# Editing an antibody Fv against an ABM domain-containing protein

The target was an ABM domain-containing protein from Actinomycetes.

Target sequence: MLSKVFPIKLKDGMQARAEEIVREFAPIGPGAEEGTLSFRVYRDPAKPDYLLFVEHFADQAAYDAHTGSPAYQELIAGQFAGTILEVVEIDHELLVAI

Starting Fv (H: marks heavy-chain residues, L: light-chain residues, and no prefix the target's; each chain is numbered sequentially): VH: QVQLQQSDAELVKPGASVKISCKASGYNLTFLFIHWVKQKPEQGLEWIGYIRLYNGYTKYNEKFKGKATLTADKSSSTAYMQLNSLTSEDSAVYFCKMLVFDYWGQGTTLTVSS VL: DIVMTQSQKFMSTSLGNRVSVTCKASQNVGSYFAWFQQKPGQSPKTLIYSASKRYSGVPDRFTGSGSGTDFTLTINNVQSEDLAEYFCQQYYSTPYTFGGGTKLEIK

Folding the sequences together gives this model.
């Protein structure tokens, strides 16, 4: 299992646009992908212009299928990236889940 | 402002290789996918493949496997397409682009002539 | 490979008219579909993505419609600067493929 955590700082004033893109993306990208085990996006009420992505994929091939998908290319690479001030893609190992 | 700047036109002999560059600026490197497209006046547009600059992941049109090799230099935000064993059929304008954006490179004209 | 067919290679019209450019996919591509404009000696420019969404800065007179296999680019109130070739593309599955193009002429 491959886990990705993305703490994302948005450009000033882009929260609403960024959330709109994520809401469009989730069902047609990760929600339609068999190898995407979970896809969760969080906002922090205390941090304007912030999103946290927590994603789990079956394996590397599932992750590559996710990032290579037309939904990802169109919405994430094409639109969402323009709302981001700063992001680091972070690999994580799942320690425990219940 | 996002820009894709391609290397200059090339005139080469059959059998040679060429490496065309595409430098991206004004875009977040983590999400940068560079697609390559071949255009011949009478044969239209053909998608060659893409590379994700962040990690070097590539996807190719099967037709161009062995002909084209896509690479990237993350530190310079530059994608490269190497074309091998050139023939007159490889004479075309080659574009780099982002998939759904209005960001096309200016094109690189390749002329393969004996 | 998904074949994209633009059955009209040439179209002729007058300023102010309405024209429609069609494109048919050989299999269902959903809405993963785009229209490009290319003027002589220039790089293509994106007009429409996701079948019907105008790219930023594209005039309202350009409208994309359709889904699945049948797609239409409609140009209302044709202007002299719309003299160009128009290409469709699917990006549903690799290899991504383009239509053969439709050249719009203004008489």
């Amino acid at each position: 299992m491959l886990s990705k955590v993305f703490p994302i700082k948005l450009k000033d004033g882009m929260q609403a646009r960024a959330e709109e893109i994520v809401r469009e993306f989730a069902p047609i990208g990760p929600g339609a992908e068999e190898g995407t085990l979970s896809f969760r996006v969080y906002r922090d009420p205390a941090k304007p212009d912030y999103l946290l992505f927590v994603e789990h994929f079956a394996d590397q091939a599932a992750y590559d299928a996710h990032t290579g998908s037309p939904a990802y290319q169109e919405l994430i690479a094409g639109q969402f990236a323009g709302t981001i001030l700063e992001v680091v893609e972070i690999d994580h190992e799942l320690l425990v889940a219940i | 402002q996002v820009q894709l700047q391609q290397s200059d036109a090339e005139l080469v002999k059959p059998g040679a290789s060429v490496k065309i560059s595409c430098k991206a600026s004004g875009y977040n490197l983590t999400f940068l996918f560079i697609h390559w497209v071949k255009q011949k006046p009478e044969q239209g547009l053909e998608w060659i493949g893409y590379i994700r600059l962040y990690n070097g992941y590539t996807k190719y049109n099967e037709k161009f496997k062995g002909k084209a090799t896509l690479t990237a230099d993350k530190s310079s935000s530059t994608a490269y397409m190497q074309l091998n064993s050139l023939t007159s059929e490889d004479s075309a304008v080659y574009f780099c682009k982002m998939l759904v954006f209005d960001y096309w490179g200016q094109g690189t004209t390749l002329t393969v002539s004996s | 490979d998904i074949v994209m067919t633009q059955s009209q290679k040439f179209m002729s019209t007058s300023l102010g008219n309405r024209v429609s450019v069609t494109c048919k996919a050989s299999q269902n591509v959903g809405s993963y579909f785009a229209w490009f404009q290319q003027k002589p000696g220039q790089s293509p420019k994106t007009l429409i993505y996701s079948a019907s969404k105008r790219y930023s800065g594209v005039p309202d007179r350009f409208t994309g419609s359709g889904s699945g296999t049948d797609f239409t680019l409609t140009i209302n109130n044709v202007q002299s600067e719309d003299l160009a070739e128009y290409f469709c593309q699917q990006y549903y599955s690799t290899p991504y493929t383009f239509g053969g193009g439709t050249k719009l002429e203004i008489k």

All structures and binding effects described here were predicted by computation, not measured.

## H:F33W + L:Y92E

With H:F33W + L:Y92E, predicted binding was stronger than for the starting Fv. H:F33, in CDR-H1, had rested against the target's helical residues T67, Y72 and Q73. The larger tryptophan kept these neighbors and also reached A77, although H:F31 lost Y72 and H:R52 lost its hydrogen bond to Y63. L:92 only grazed P70 as either residue, so the broader ring seemed the likelier source of the gain. This design became the template, the basis for further edits and comparisons.

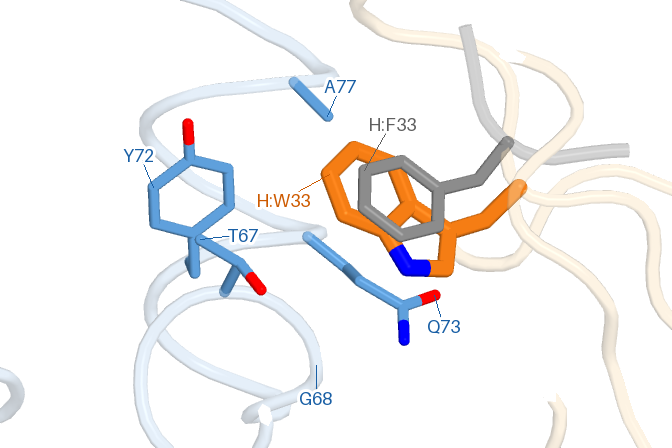
H:F33W beside T67, Y72, Q73 and A77, with the old side chain gray, the new one orange and target residues blue. Only one of the repeated predictions is pictured each time, with dashes for its possible hydrogen bonds; the text counts only contacts that most of the models share.

## H:H35T + H:Y54N

Predicted affinity decreased with H:H35T + H:Y54N. The short threonine lost the hydrogen bond from H:H35 to Q73. In CDR-H2, asparagine formed a hydrogen bond to E89, which H:Y54 had only brushed. An exposed hydrogen bond competes with water and may have been poor compensation for shrinking both side chains. The template was kept.

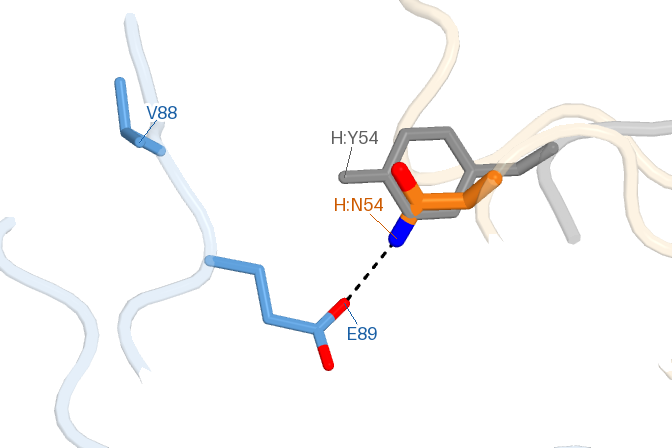
H:Y54N near the target's V88 and E89.

## H:N28H + H:L99K

The pair H:N28H + H:L99K was computed to be strongly unfavorable and was dropped. H:H28 gained contact with I84, including a backbone hydrogen bond. In CDR-H3, however, lysine lost the leucine's contacts with P70 and Q73, and the hydrogen bonds from H:H35 to Q73 and H:Y50 to the G68 backbone disappeared. An unpaired charge near the middle of the interface may have been costly.

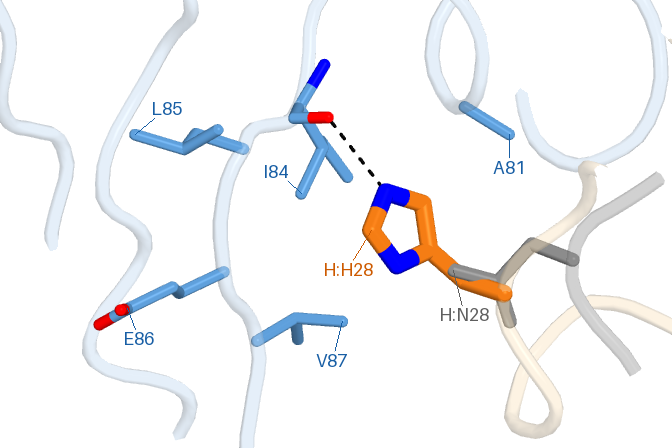
H:N28H beside A81, I84, L85 and V87.

## H:Y57H + L:Y96H

Making H:Y57H + L:Y96H left predicted binding about the same. Histidine lay against D64 as H:Y57 had, while L:96 gave up only glancing contacts with G68 and P70. The H:H35 and H:Y50 hydrogen bonds were lost again, but H:R52 regained Y63, and L:Y32 and L:Y91 settled against E74. These shifts may have balanced out. The template did not change.

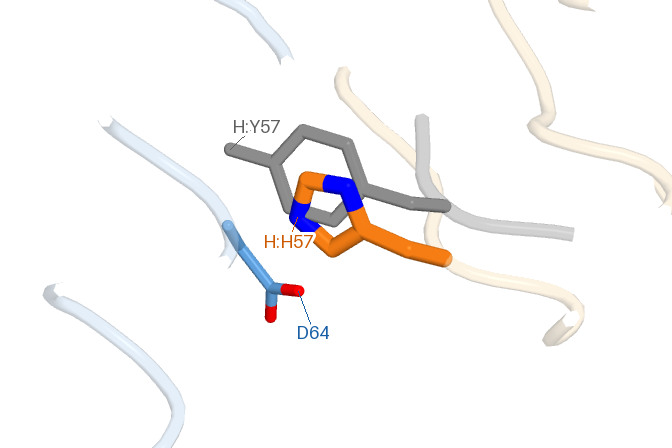
H:Y57H next to D64.

## H:W33F + H:Y54F

The design carrying H:W33F + H:Y54F was predicted to bind worse. Returning to phenylalanine at H:33 gave up A77, and the H:H35 and H:Y50 hydrogen bonds went too. Closer contact between H:F54 and E89, and new CDR-H1 contacts with Y72, A81 and V87, did not make up the difference. This supported a preference for tryptophan without isolating it, and the template retained H:W33.

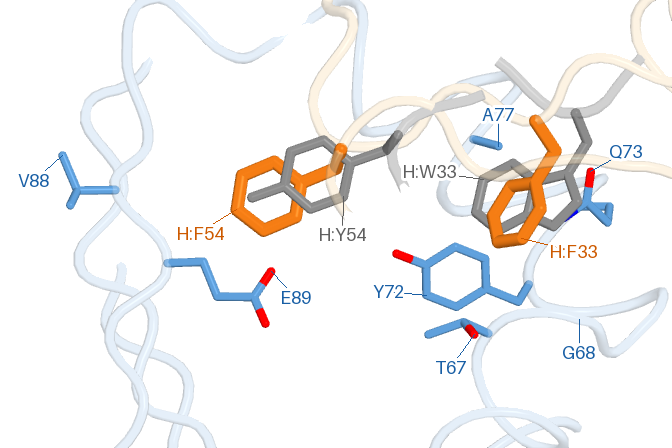
H:W33F and H:Y54F, with T67, Y72, Q73, A77 and E89.

## H:I34M + H:L99N

Predicted affinity was essentially unchanged by H:I34M + H:L99N. Neither residue at H:34 held the target. H:N99 traded the leucine's P70 and Q73 contacts for A77, hydrogen-bonding to its backbone, while H:V100 took up Q73. H:F31 lost A77, and the H:H35 and H:Y50 hydrogen bonds broke. A small, neutral polar residue thus appeared tolerable at H:99, but neither edit was adopted here.

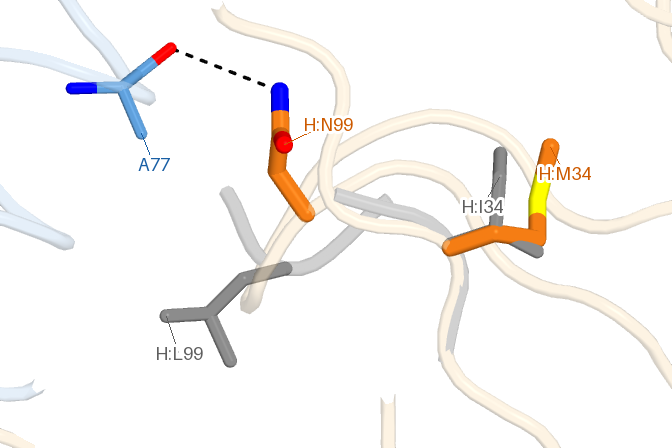
H:L99N and H:I34M with A77, the old binder laid onto the new pose.

## H:T30S + L:Y32D

H:T30S + L:Y32D weakened predicted binding. H:30 had no lasting target contact before or after. In CDR-L1, L:Y32 had covered P70 and A71, and aspartate reached neither. The likely cost was the loss of a ring over this nonpolar patch, perhaps worsened by placing negative charge near E74. The template stayed.

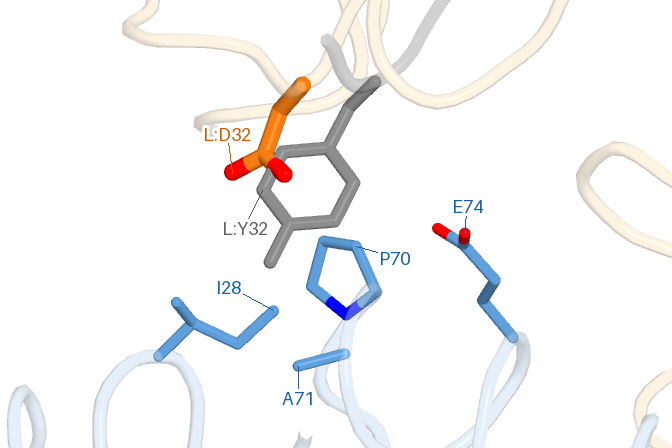
L:Y32D near I28, P70, A71 and E74.

## L:Y91F + L:Y96T

Editing CDR-L3 with L:Y91F + L:Y96T was computed to be unfavorable. L:Y91 had leaned on P70 and hydrogen-bonded to E74. Phenylalanine touched E74 but lacked the hydroxyl needed for that bond. L:T96 lost the faint G68 and P70 contacts, and the H:H35 and H:Y50 hydrogen bonds also vanished. The missing hydroxyl was a plausible cause, though not the only one. Both tyrosines were retained.

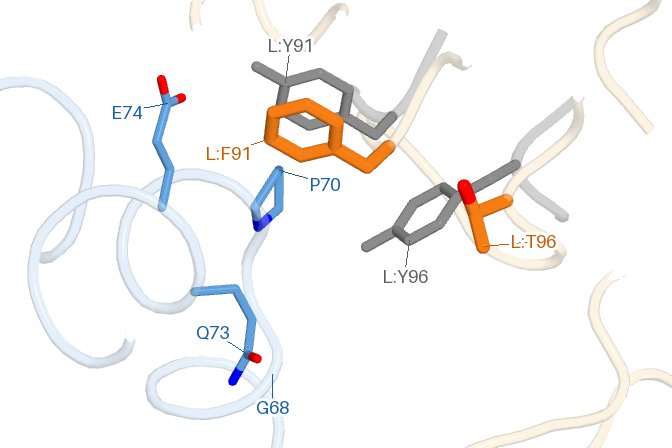
L:Y91F and L:Y96T beside G68, P70, Q73 and E74.

## H:R52N + L:K53R

Predicted binding was far weaker with H:R52N + L:K53R. In the template, H:R52 lay loosely against Y63, T67, Y72 and E89, and L:K53 formed a salt bridge with E24. The variant could not be placed reliably on the target, so its contacts offered no explanation. Asparagine removed both reach and charge, whereas arginine at L:53 preserved charge, making H:R52N the more suspect edit. Both were discarded.

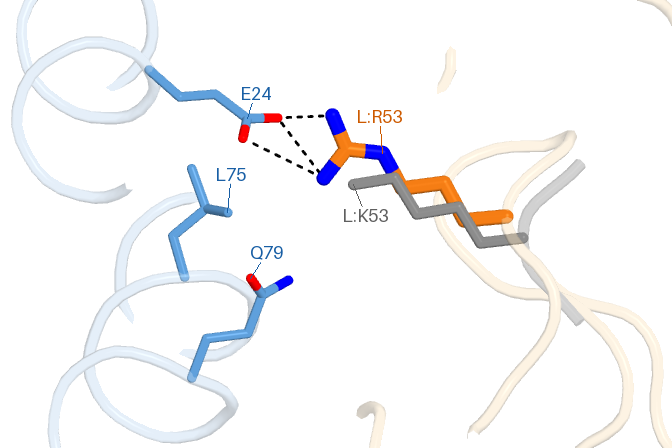
L:K53R with E24, L75 and Q79.

## H:Y57D + H:F101Y

H:Y57D + H:F101Y brought a large decrease in predicted affinity. H:Y101 kept the phenylalanine's G78 contact and added E74 and Q79, with a hydrogen bond to the E74 backbone. Meanwhile, H:D57 put a carboxylate close to D64, where tyrosine had rested. Repulsion between like charges probably outweighed any benefit in CDR-H3. The template was unchanged.

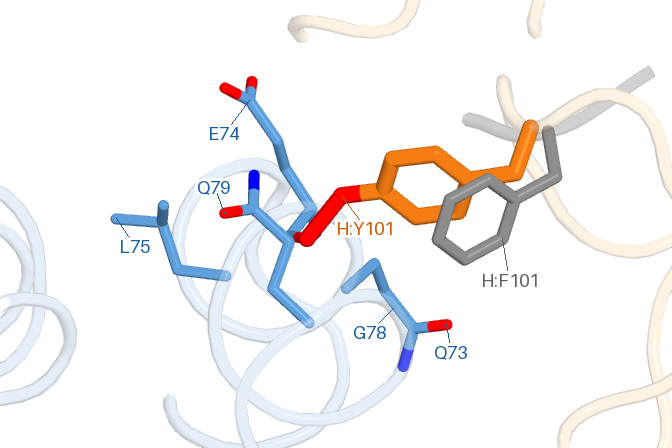
H:F101Y among E74, G78 and Q79.

## H:T30V + L:E92Y

The combination H:T30V + L:E92Y was predicted to bind better. H:V30 made no persistent contact, just like threonine, and the restored L:Y92 skimmed P70 as glutamate had. The contacts therefore did not explain the gain, although removing a negative charge facing an acidic target might have helped. This became the template, differing from the start by H:T30V + H:F33W.

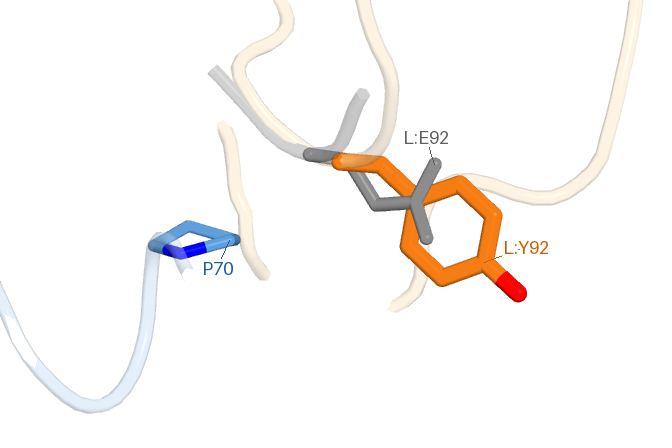
L:E92Y next to P70.

## H:Y50S + H:Y57N

H:Y50S + H:Y57N was computed to be very unfavorable. H:N57 stayed against D64 and added a hydrogen bond, but H:S50 lost the tyrosine's bond to the G68 backbone. The binder shifted, H:W33 lost Y72 and A77, and H:H35 lost Q73. Since the G68 bond had been dispensable in earlier designs, the bulk of H:Y50 may have mattered more, perhaps by bracing H:W33. Neither edit was kept.

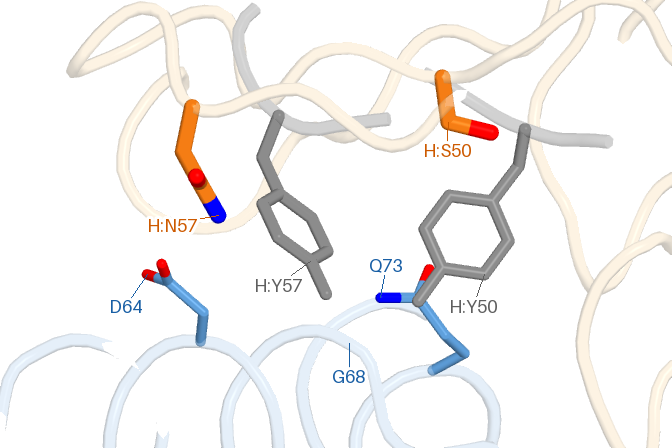
H:Y57N and H:Y50S with D64, G68 and Q73.

## H:F31D + L:Y91T

With H:F31D + L:Y91T, predicted affinity fell sharply. H:F31 had occupied a nonpolar patch formed by A77, A81 and I84, while L:Y91 had engaged P70 and E74. No dependable binding arrangement emerged for the variant. Aspartate suits such a patch poorly, and threonine was probably too short to reach E74, so either edit could have been responsible. The template stood.

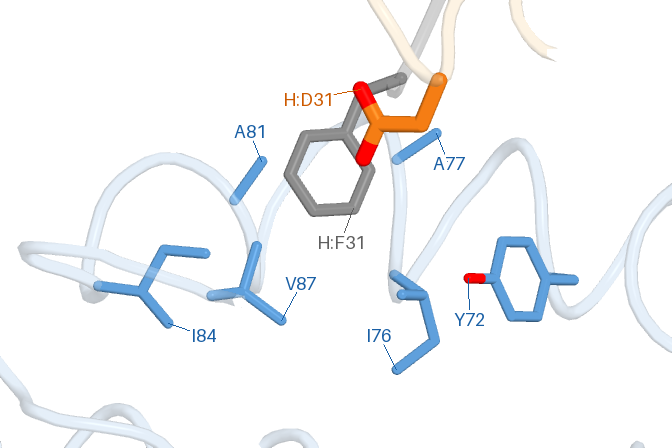
H:F31D near I76, A77, A81 and I84, the variant laid onto the earlier design's pose.

## H:Y50T + L:Y32S

Predicted binding was weaker for H:Y50T + L:Y32S. L:S32 kept P70 but lost A71, and H:T50 lost the G68 hydrogen bond. As with serine at H:50, H:W33 came away from Y72 and A77, and H:H35 from Q73. The repetition suggested that H:Y50 supported its neighbors, although the smaller L:32 may also have contributed. The template kept both rings.

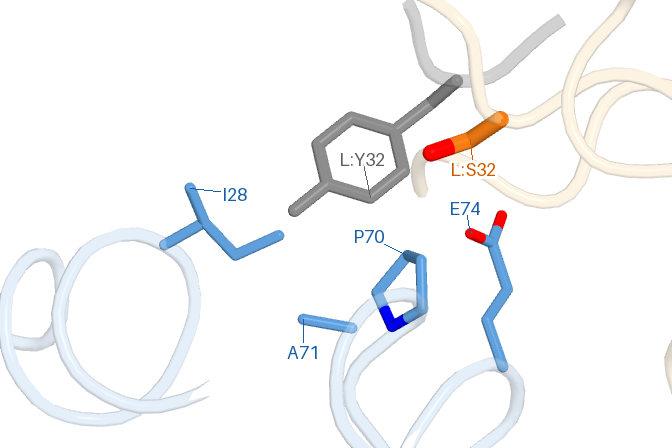
L:Y32S beside I28, P70, A71 and E74.

## H:Y50H + L:Y91D

The design with H:Y50H + L:Y91D was predicted to bind much worse and was set aside. It replaced the tyrosines that had hydrogen-bonded to G68 and E74, and its position on the target was too uncertain to assign new contacts. Aspartate at L:91 would have swapped a donor to E74 for a repelling charge. Whether histidine alone could serve at H:50 remained unknown.

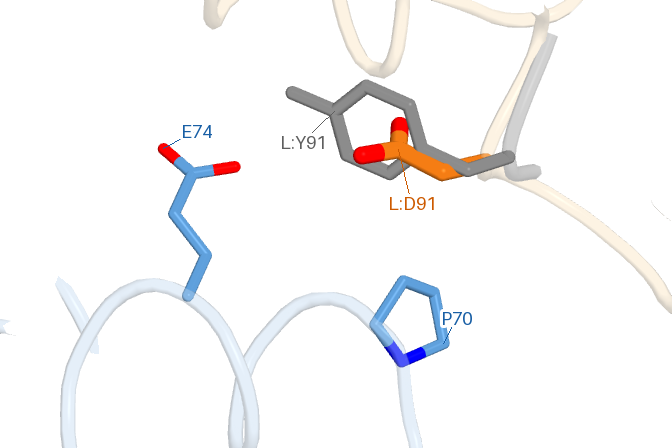
L:Y91D with P70 and E74, the variant laid onto the earlier design's pose.

## H:Y54K + H:Y57L

H:Y54K + H:Y57L made little difference to predicted affinity. H:K54 lost the tyrosine's light touch on E89 and formed no lasting salt bridge, despite their opposite charges. H:L57 lay against D64, as tyrosine and histidine had, suggesting that this position did not need a ring. The template was retained.

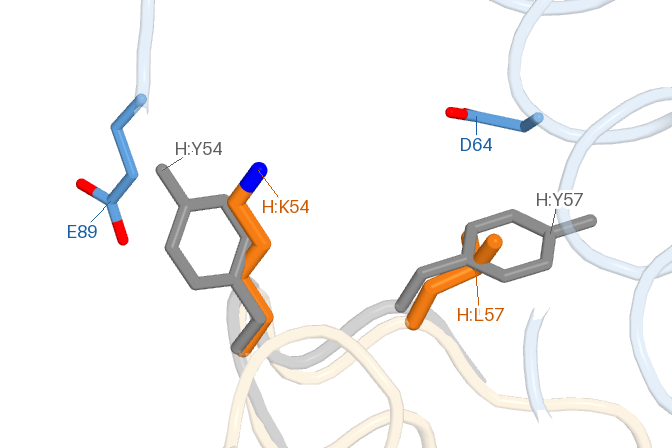
H:Y57L and H:Y54K with D64 and E89.

## H:V30Y + H:L99N

Predicted affinity increased with H:V30Y + H:L99N. Where valine had made no steady contact, H:Y30 reached a target strand, lying across V87 and E89 and hydrogen-bonding to E89. H:N99 gave up P70 and Q73 and only brushed A77. H:R52 regained Y63 and H:V100 took up Q73, while the H:H35 and H:Y50 hydrogen bonds and the contact of L:Y49 with E74 were lost. Because H:L99N had appeared in a neutral pair, the tyrosine was the likelier contributor. Both edits were kept.

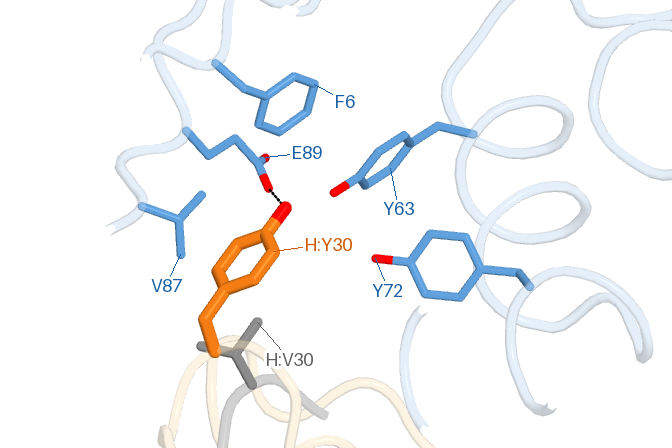
H:V30Y near F6, Y63, Y72, V87 and E89.

## The resulting design

That last design was the best overall, carrying H:T30Y + H:F33W + H:L99N relative to the start. Its predicted binding was far stronger than the starting Fv's, though confidence in the modelled interface was moderate.

Final sequence: VH: QVQLQQSDAELVKPGASVKISCKASGYNLYFLWIHWVKQKPEQGLEWIGYIRLYNGYTKYNEKFKGKATLTADKSSSTAYMQLNSLTSEDSAVYFCKMNVFDYWGQGTTLTVSS VL: DIVMTQSQKFMSTSLGNRVSVTCKASQNVGSYFAWFQQKPGQSPKTLIYSASKRYSGVPDRFTGSGSGTDFTLTINNVQSEDLAEYFCQQYYSTPYTFGGGTKLEIK

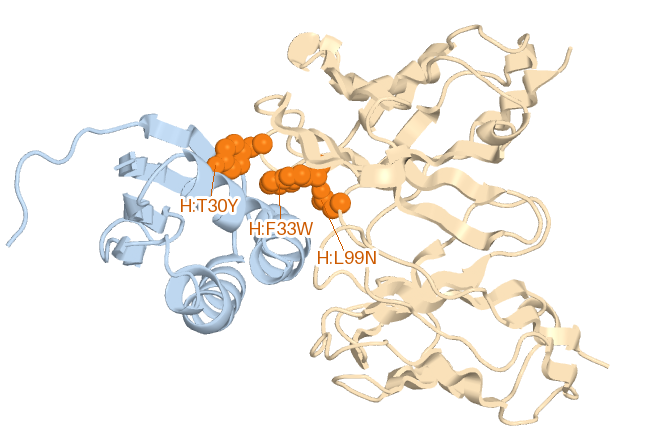
The whole final complex, with the target pale blue, the binder pale orange and side chains that differ from the start as orange spheres.

## What the predictions favor

The predictions favored large aromatic residues in CDR-H1: tryptophan at H:33 across T67, Y72, Q73 and A77, phenylalanine at H:31 over I76, A77, A81 and I84, and tyrosine at H:30 reaching V87 and E89. On the light chain, they favored a ring at L:32 over P70 and A71, and tyrosine at L:91 to donate a hydrogen bond to E74.

They also supported keeping a bulky H:Y50 and a long, positive H:R52 near Y63. The best design preserved the hydrogen bonds from H:Y27 to the A77 backbone and L:S50 to E74, the L:K53 salt bridge with E24, and H:V100 and H:F101 against Q73, E74 and G78. H:57 tolerated histidine or leucine, and H:99 tolerated asparagine.

The changes to avoid were acidic residues facing D64, E74 or the nonpolar patches, lysine at H:99, and small replacements for the central rings. An added hydrogen bond alone was a poor guide to predicted affinity. Because edits came in pairs, each single-position preference remained an inference.